User: The target is the transcription antitermination protein NusB from Bacteriovoracaceae.

Target sequence: MKVTNVTSNTNTTKRTIGREYAFKFIYKHLLNDFSTEKSEIINDSKALNDALNLFDDSYHEEDSEHPDNKIDIHTKMFAKELILGSLRQEPTNSKLIEKYLTNNNLQKVDRMNLAVLLLGSYEILSDKDTPAGVFINEYVNIAKKYCPNDSHGFINSVLDKIAKDHR

Starting minibinder: MSVKEEVEEKLKEVAKALKEEKIEISEEDMEWVIKEYFSDDEELYKEALKELEENPEEFIEELKYLIKINKQ

Co-folded model of the target and the binder:
Amino acid sequence: MKVTNVTSNTNTTKRTIGREYAFKFIYKHLLNDFSTEKSEIINDSKALNDALNLFDDSYHEEDSEHPDNKIDIHTKMFAKELILGSLRQEPTNSKLIEKYLTNNNLQKVDRMNLAVLLLGSYEILSDKDTPAGVFINEYVNIAKKYCPNDSHGFINSVLDKIAKDHR
Amino acid sequence: MSVKEEVEEKLKEVAKALKEEKIEISEEDMEWVIKEYFSDDEELYKEALKELEENPEEFIEELKYLIKINKQ
Repeated sequence: MKVTNVTSNTNTTKRTIGREYAFKFIYKHLLNDFSTEKSEIINDSKALNDALNLFDDSYHEEDSEHPDNKIDIHTKMFAKELILGSLRQEPTNSKLIEKYLTNNNLQKVDRMNLAVLLLGSYEILSDKDTPAGVFINEYVNIAKKYCPNDSHGFINSVLDKIAKDHR
Repeated sequence: MSVKEEVEEKLKEVAKALKEEKIEISEEDMEWVIKEYFSDDEELYKEALKELEENPEEFIEELKYLIKINKQ
């Protein structure tokens, strides 16, 4: 058997899709009273699977632009890792993000921006072998696609400071 | 034999084959990955079996990445 490195184009696309999936899941949950469900999800893999199955059902019925909404196993495993990691580290990473806000008030941050910042902070801090710019670029692109205008500059600034100060 | 048990056996077989390349995933790490990412998701176990038959090296590299990230 031959051990080979992962091909860059295929796995890069799967990772980008996984990040977008994780972003949508976390954003949907940040809009709701989430605290009890979050505790269940981070402590019980069945709870996460049940929540994702409900998310997939809702997402499939509403997304006519993706008629084959099935994500492959690599994308799903990666997305689950991002969701669990970002939620488990959320108390720590929220304080970190708040440190770099002009008014030090996380409650005033747009929920889409917060979802991006939580995921970006998690990846930057958890995978120090990958240059931080790779992650920053991915989350800036998500911000450009989904977040209010001009948010990507704010996202870039906060994530860059986290990377410089805490890696 | 359940789908979960079949995946576990195939992962052990692939890990043994990789041992000649001085690449090894411990049984403890494998059990952790299975519990964390596959538990109670039978469709994901079925997809894992398909991937292990078609692209075992790529799938094992993904498992190694997940283990690495969670041990830092």

Advisor: All structures and outcomes here are computed predictions, and none has been tested experimentally.

User: Consider E62→R in the binder's fourth helix, where the glutamate forms a salt bridge with target R15. Does it raise, lower, or preserve binding?

Advisor: It is predicted to lower binding sharply, and no reliable bound arrangement emerges. Arginine probably turns attraction to target R15 into repulsion. The starting design remains the template, the best design so far, on which each variant is built.

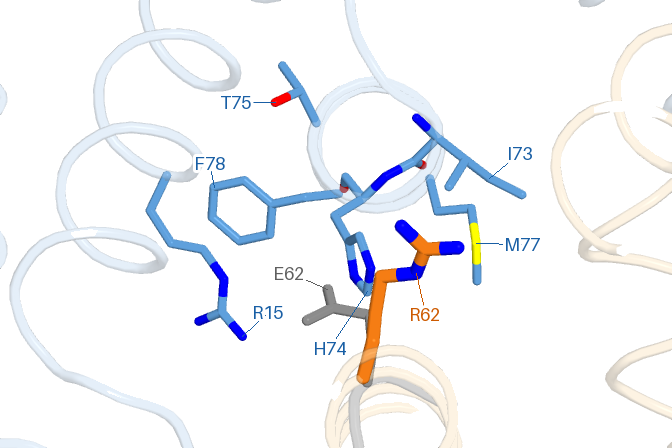
E62→R laid onto the template's pose near target R15 and H74, with the old side chain gray, the new one orange and target residues blue. In every panel, a dashed line is a polar contact in that particular model; the discussion ignores those that don't recur across predictions.

User: Binder L66, in the same helix, rests against target M77 and E81. If L66→Y were made, would you call the result a stronger or weaker binder?

Advisor: Weaker, by prediction. The binder's placement becomes uncertain, perhaps because the larger, stiffer tyrosine fits poorly where leucine sat.

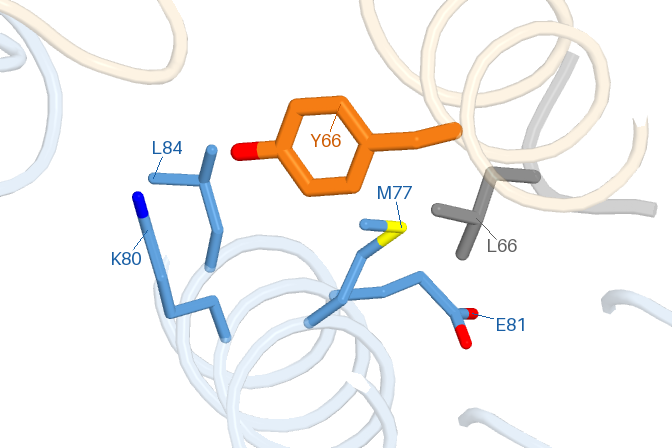
L66→Y beside target M77, K80, E81 and L84.

User: Binder E62 pairs with target R15, while binder I69, late in helix 4, touches target S126 and D127. Would E62→D with I69→S hurt the binder's grip?

Advisor: Yes, predicted binding is much weaker, with no dependable complex. Aspartate keeps the charge but shortens its reach, and serine gives up nonpolar surface. Either or both could be responsible.

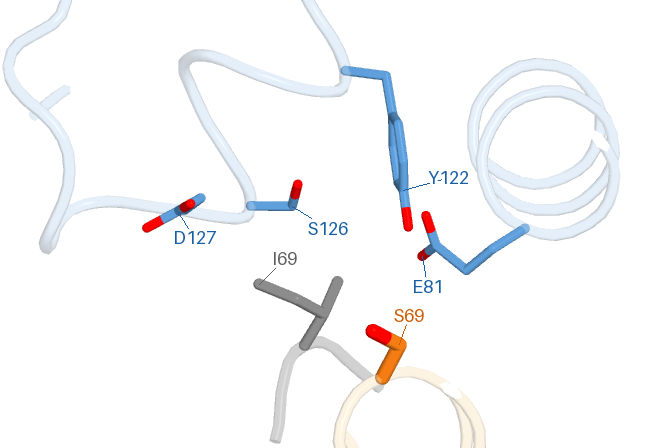
I69→S near target E81, Y122, S126 and D127.

User: In helix 3, binder E47 forms a salt bridge with target K70 and lies against target I73. After E47→K, how well does this binder bind?

Advisor: Probably far less well, as the prediction finds no convincing way to seat it. A lysine facing target K70 would put two positive charges where an attractive pair used to be.

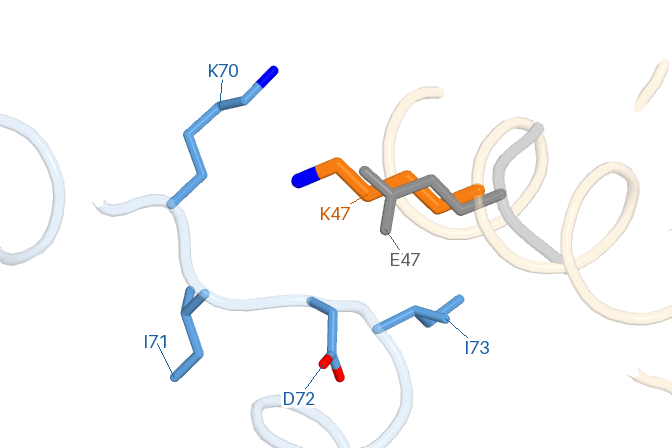
E47→K alongside target K70, D72 and I73.

User: Consider E51→R, also in helix 3. The glutamate touches target I73 and H74 and hydrogen-bonds to that histidine. Does binding rise, fall, or hold?

Advisor: Computed binding falls steeply, and the complex is poorly defined. Arginine is longer and cannot accept a hydrogen bond as glutamate does, so it may be a poor partner for target H74.

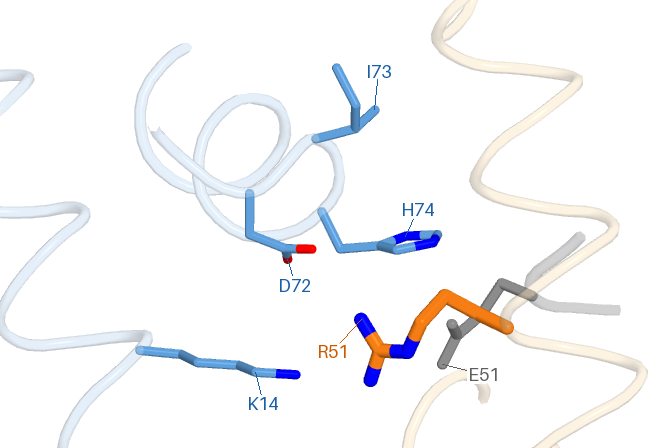
E51→R with target K14, D72, I73 and H74.

User: Binder E61, in helix 4, has no steady contact with the target. Would E61→Y give a stronger or weaker binder?

Advisor: A much weaker one is predicted, without a trustworthy bound structure. The contacts do not explain this result.

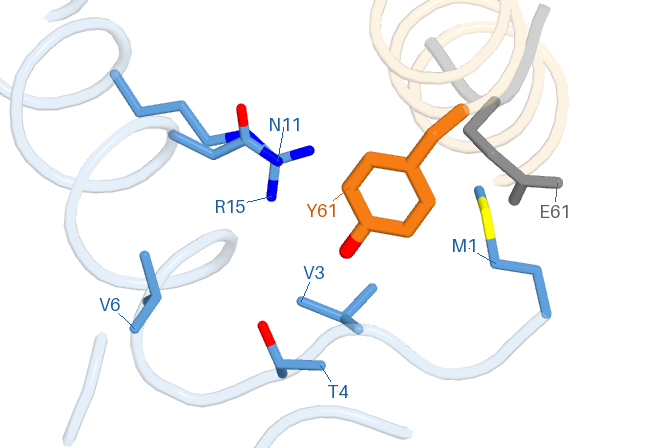
E61→Y near target V6, N11 and R15.

User: Binder Y65, in helix 4, lies against target R15 and F78 and hydrogen-bonds to target D127. Would Y65→N hurt binding?

Advisor: Yes, it is expected to weaken binding greatly, leaving no clear docking position. Asparagine is probably too short to replace both the ring's broad surface and the hydroxyl at its tip.

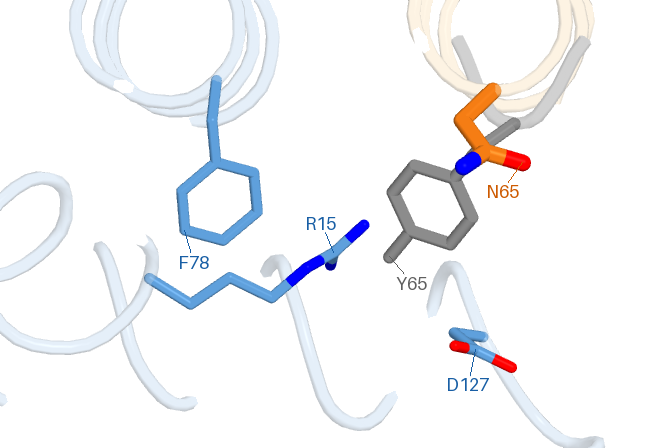
Y65→N among target R15, F78 and D127.

User: Binder I69 contacts target S126 and D127. After I69→L alone, how well does the design bind?

Advisor: Probably better than before, according to the prediction. Leucine keeps both contacts, reaches target E81 and makes a backbone hydrogen bond with target Y122. Moving the side chain's branch outward may improve the fit, and leucine generally suits helices better.

Elsewhere, binder Y37 gains a hydrogen bond to target E81, and binder E62 and L66 settle against target H74 and F78, respectively. Binder Y37 loses its packing against target K80, and binder E58 lets go of target K14 and H74. This variant becomes the template.

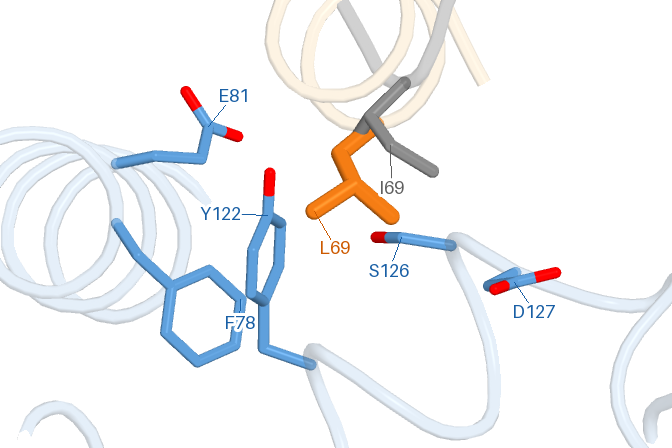
I69→L beside target E81, Y122, S126 and D127.

User: In this template, binder E62 touches and hydrogen-bonds to target H74. Does E62→F raise, lower, or preserve binding?

Advisor: It roughly preserves predicted binding. The ring lies against target H74, M77 and F78. Binder E58 gains a hydrogen bond to target N11, and binder Y65 and K68 gain contacts with target D127, while binder S39 loses its backbone hydrogen bond to target N49.

Nonpolar packing may offset the lost polar interactions, which suggests that a negative charge is optional here even though arginine fares badly. The template keeps E62.

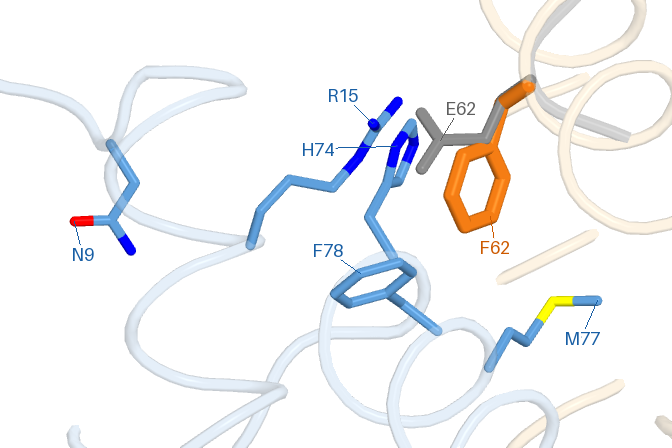
E62→F with target R15, H74, M77 and F78.

User: Binder N70, at the end of helix 4, makes a backbone hydrogen bond with target E81. Would you call the N70→A variant stronger or weaker?

Advisor: Stronger, as modelled. Alanine only grazes target E81 and Y122, but binder E58 regains contact with target H74. Target D127 also gains packing from binder Y65 and a salt bridge from binder K68. Alanine favors helices, so it may help by steadying this segment. N70→A joins I69→L in the template.

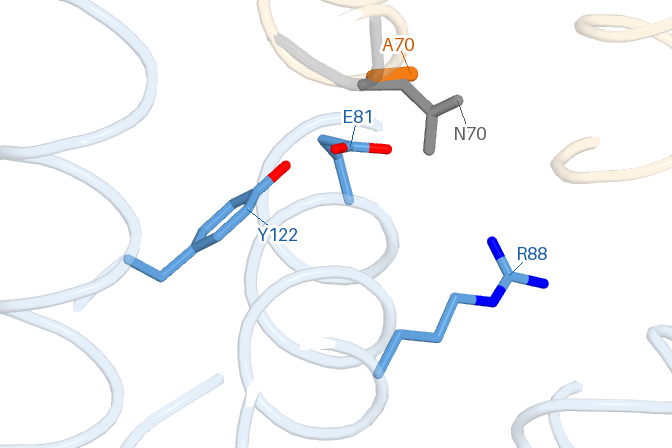
N70→A near target E81, R88 and Y122.

User: Binder L63, in helix 4, sits against target M77. Would L63→D hurt the binder's grip?

Advisor: Yes, the predicted grip is far weaker. The binder adopts a different pose, in which aspartate has no lasting target contact. Burying a charge against methionine is probably too costly.

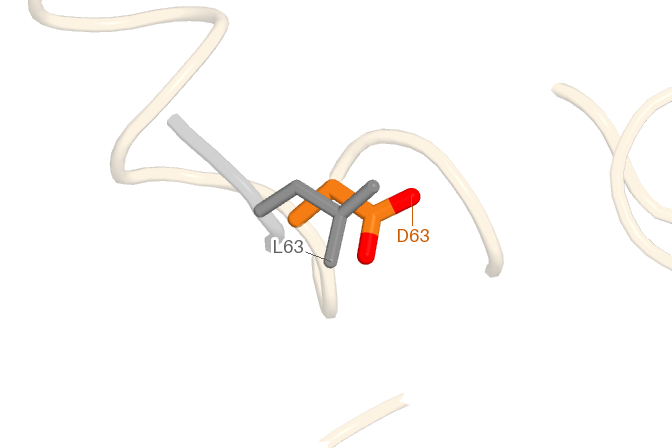
L63→D with the old binder laid onto the new pose and no target residue near enough to draw.

User: Binder E21, in helix 1, has no steady target contact, and binder L44, in helix 3, touches target I73. After E21→Q with L44→V, how well does it bind?

Advisor: Better than before, the prediction suggests. Glutamine also lacks a steady contact, and valine still touches target I73. In the binder's nearby loop, S39 and D41 now pack against target N49, with D41 also hydrogen-bonding to it. Binder E58 loses contact with target H74, and binder E62 loses a salt bridge with target R15.

The smaller valine may let the loop approach more closely, but neither mutation appears alone, so neither can take the credit. Both enter the template.

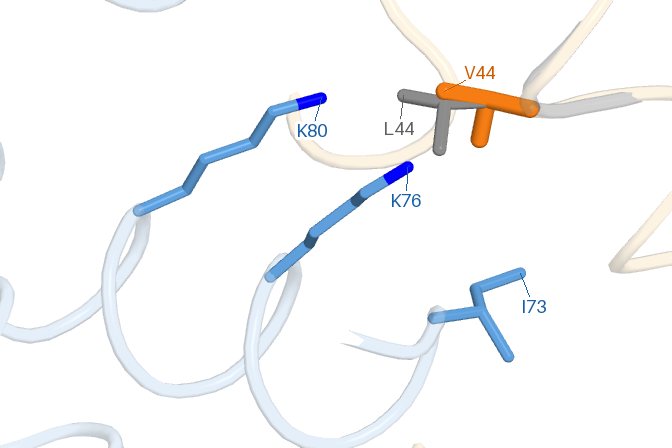
L44→V beside target I73, K76 and K80.

User: Consider E51→R on this template, where the glutamate still touches and hydrogen-bonds to target H74. Does it raise, lower, or preserve binding?

Advisor: It again lowers predicted binding greatly, with no reliable placement. The intervening mutations apparently do not relieve the mismatch near target H74.

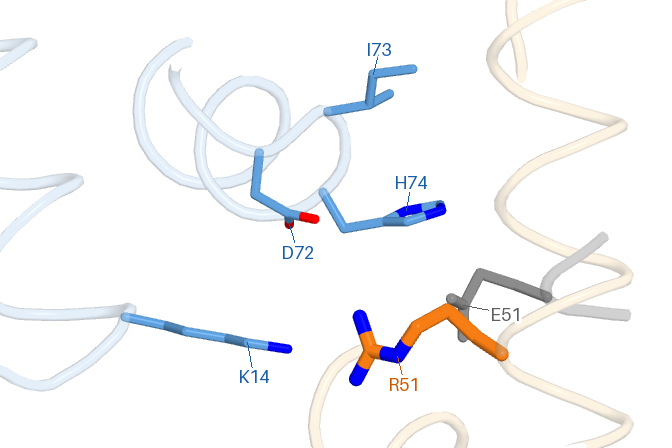
E51→R near target K14, D72, I73 and H74.

User: Binder S39, in the loop after helix 2, touches target S45 and N49 and hydrogen-bonds to target K80. Would S39→N make a stronger or weaker binder?

Advisor: Much weaker, by prediction. Asparagine hydrogen-bonds to target S45 instead, and binder K35, Y37 and D41 lose their hydrogen bonds to target S45, K80 and N49, respectively. Binder E58, E62 and Y65 regain contacts with target K14, R15 and F78, but these do not compensate. The larger side chain probably disturbs a closely fitted loop.

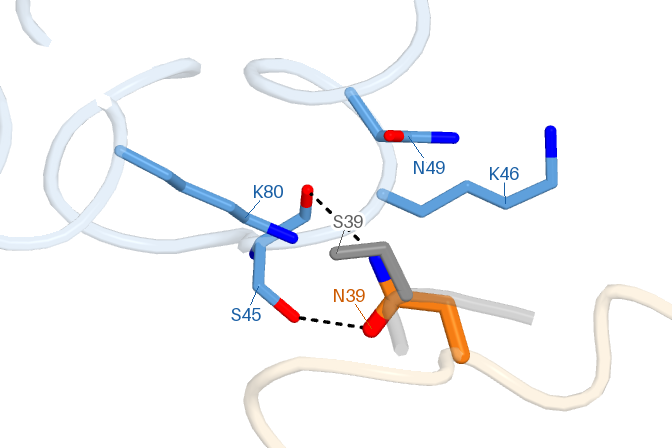
S39→N among target S45, K46, N49 and K80.

User: Binder E36, in helix 2, forms a salt bridge with target R88, and binder L63 touches target M77. Would E36→L with L63→R hurt binding?

Advisor: Yes, a large loss is predicted, and the bound arrangement is uncertain. One mutation removes a charge pair and the other puts a charge at a nonpolar contact, but their contributions cannot be separated.

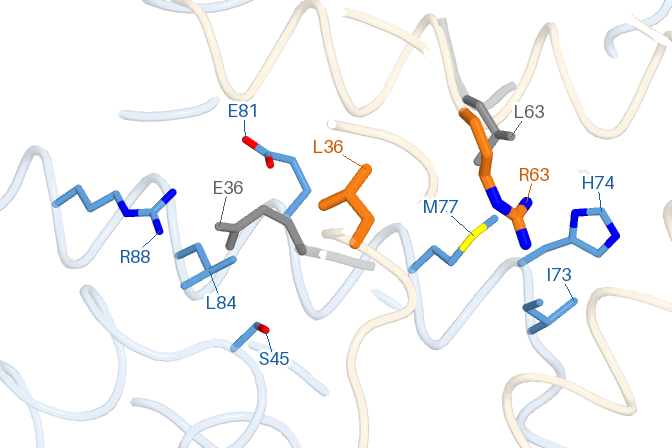
E36→L and L63→R laid onto the template's pose near target M77, E81, L84 and R88.

User: Binder A48, in helix 3, just brushes target I73, while binder E62 touches and hydrogen-bonds to target H74. After A48→R with E62→N, how well does it bind?

Advisor: Probably far less well, with no credible complex predicted. Arginine may crowd target I73, or asparagine may be too short to engage target H74 as glutamate and phenylalanine do. This variant cannot tell us which.

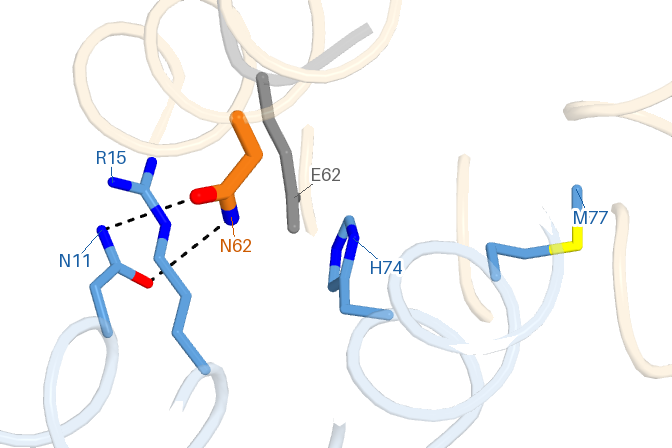
E62→N with target N11, R15, H74 and M77.

User: Consider F59→T with L69→F, both in helix 4. Binder F59 covers target I73, H74 and M77, while binder L69 contacts target E81, Y122, S126 and D127. Does binding rise, fall, or hold?

Advisor: Predicted binding falls sharply, and the binder has no well-defined position. Threonine may leave a gap, and phenylalanine may overfill leucine's space, though neither effect is isolated. The template is unchanged.

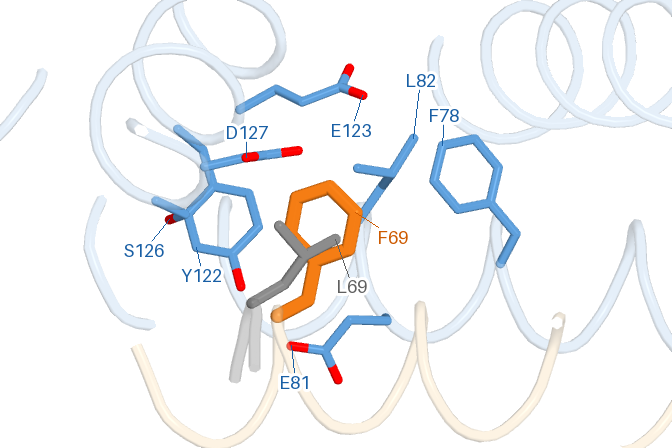
L69→F beside target E81, Y122, S126 and D127.

User: Which design ranks best overall?

Advisor: The one carrying E21→Q, L44→V, I69→L and N70→A. It ranks far above the start in predicted binding, and its interface is modelled with confidence.

Its sequence: MSVKEEVEEKLKEVAKALKEQKIEISEEDMEWVIKEYFSDDEEVYKEALKELEENPEEFIEELKYLIKLAKQ

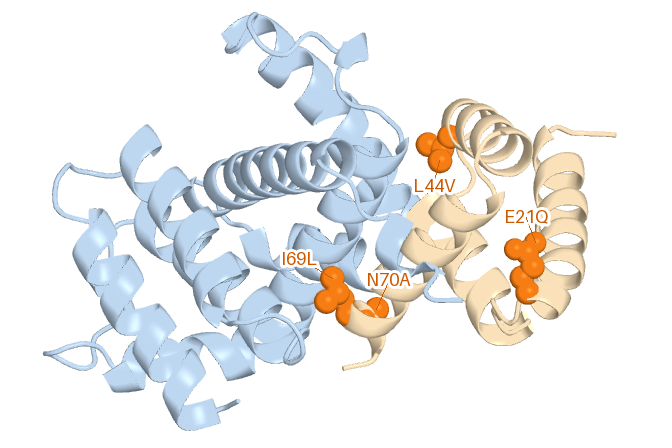
The whole final complex, with the target pale blue, the binder pale orange and side chains that differ from the start as orange spheres.

User: What does this target want from a binder?

Advisor: The predictions favor nonpolar coverage of target I73, M77 and F78, supplied by binder Y37, F38, V44, F59, L63 and L66. Toward the end of the binder's fourth helix, they favor tyrosine at 65, leucine at 69 and alanine at 70, with binder K68 pairing with target D127 and D129.

Around that core, they favor a small serine at binder position 39 and glutamates at 47 and 51, facing target I73 and H74. Binder E36 pairs with target R88, though its importance is not isolated. Binder position 62 accepts either glutamate or phenylalanine.

On the binder, the predictions argue against positive charges at 47, 51 and 62, aspartate at 63, asparagine at 39 or 65, and tyrosine at 66. They also disfavor tyrosine at 61, so a position without steady contacts is not necessarily free to change.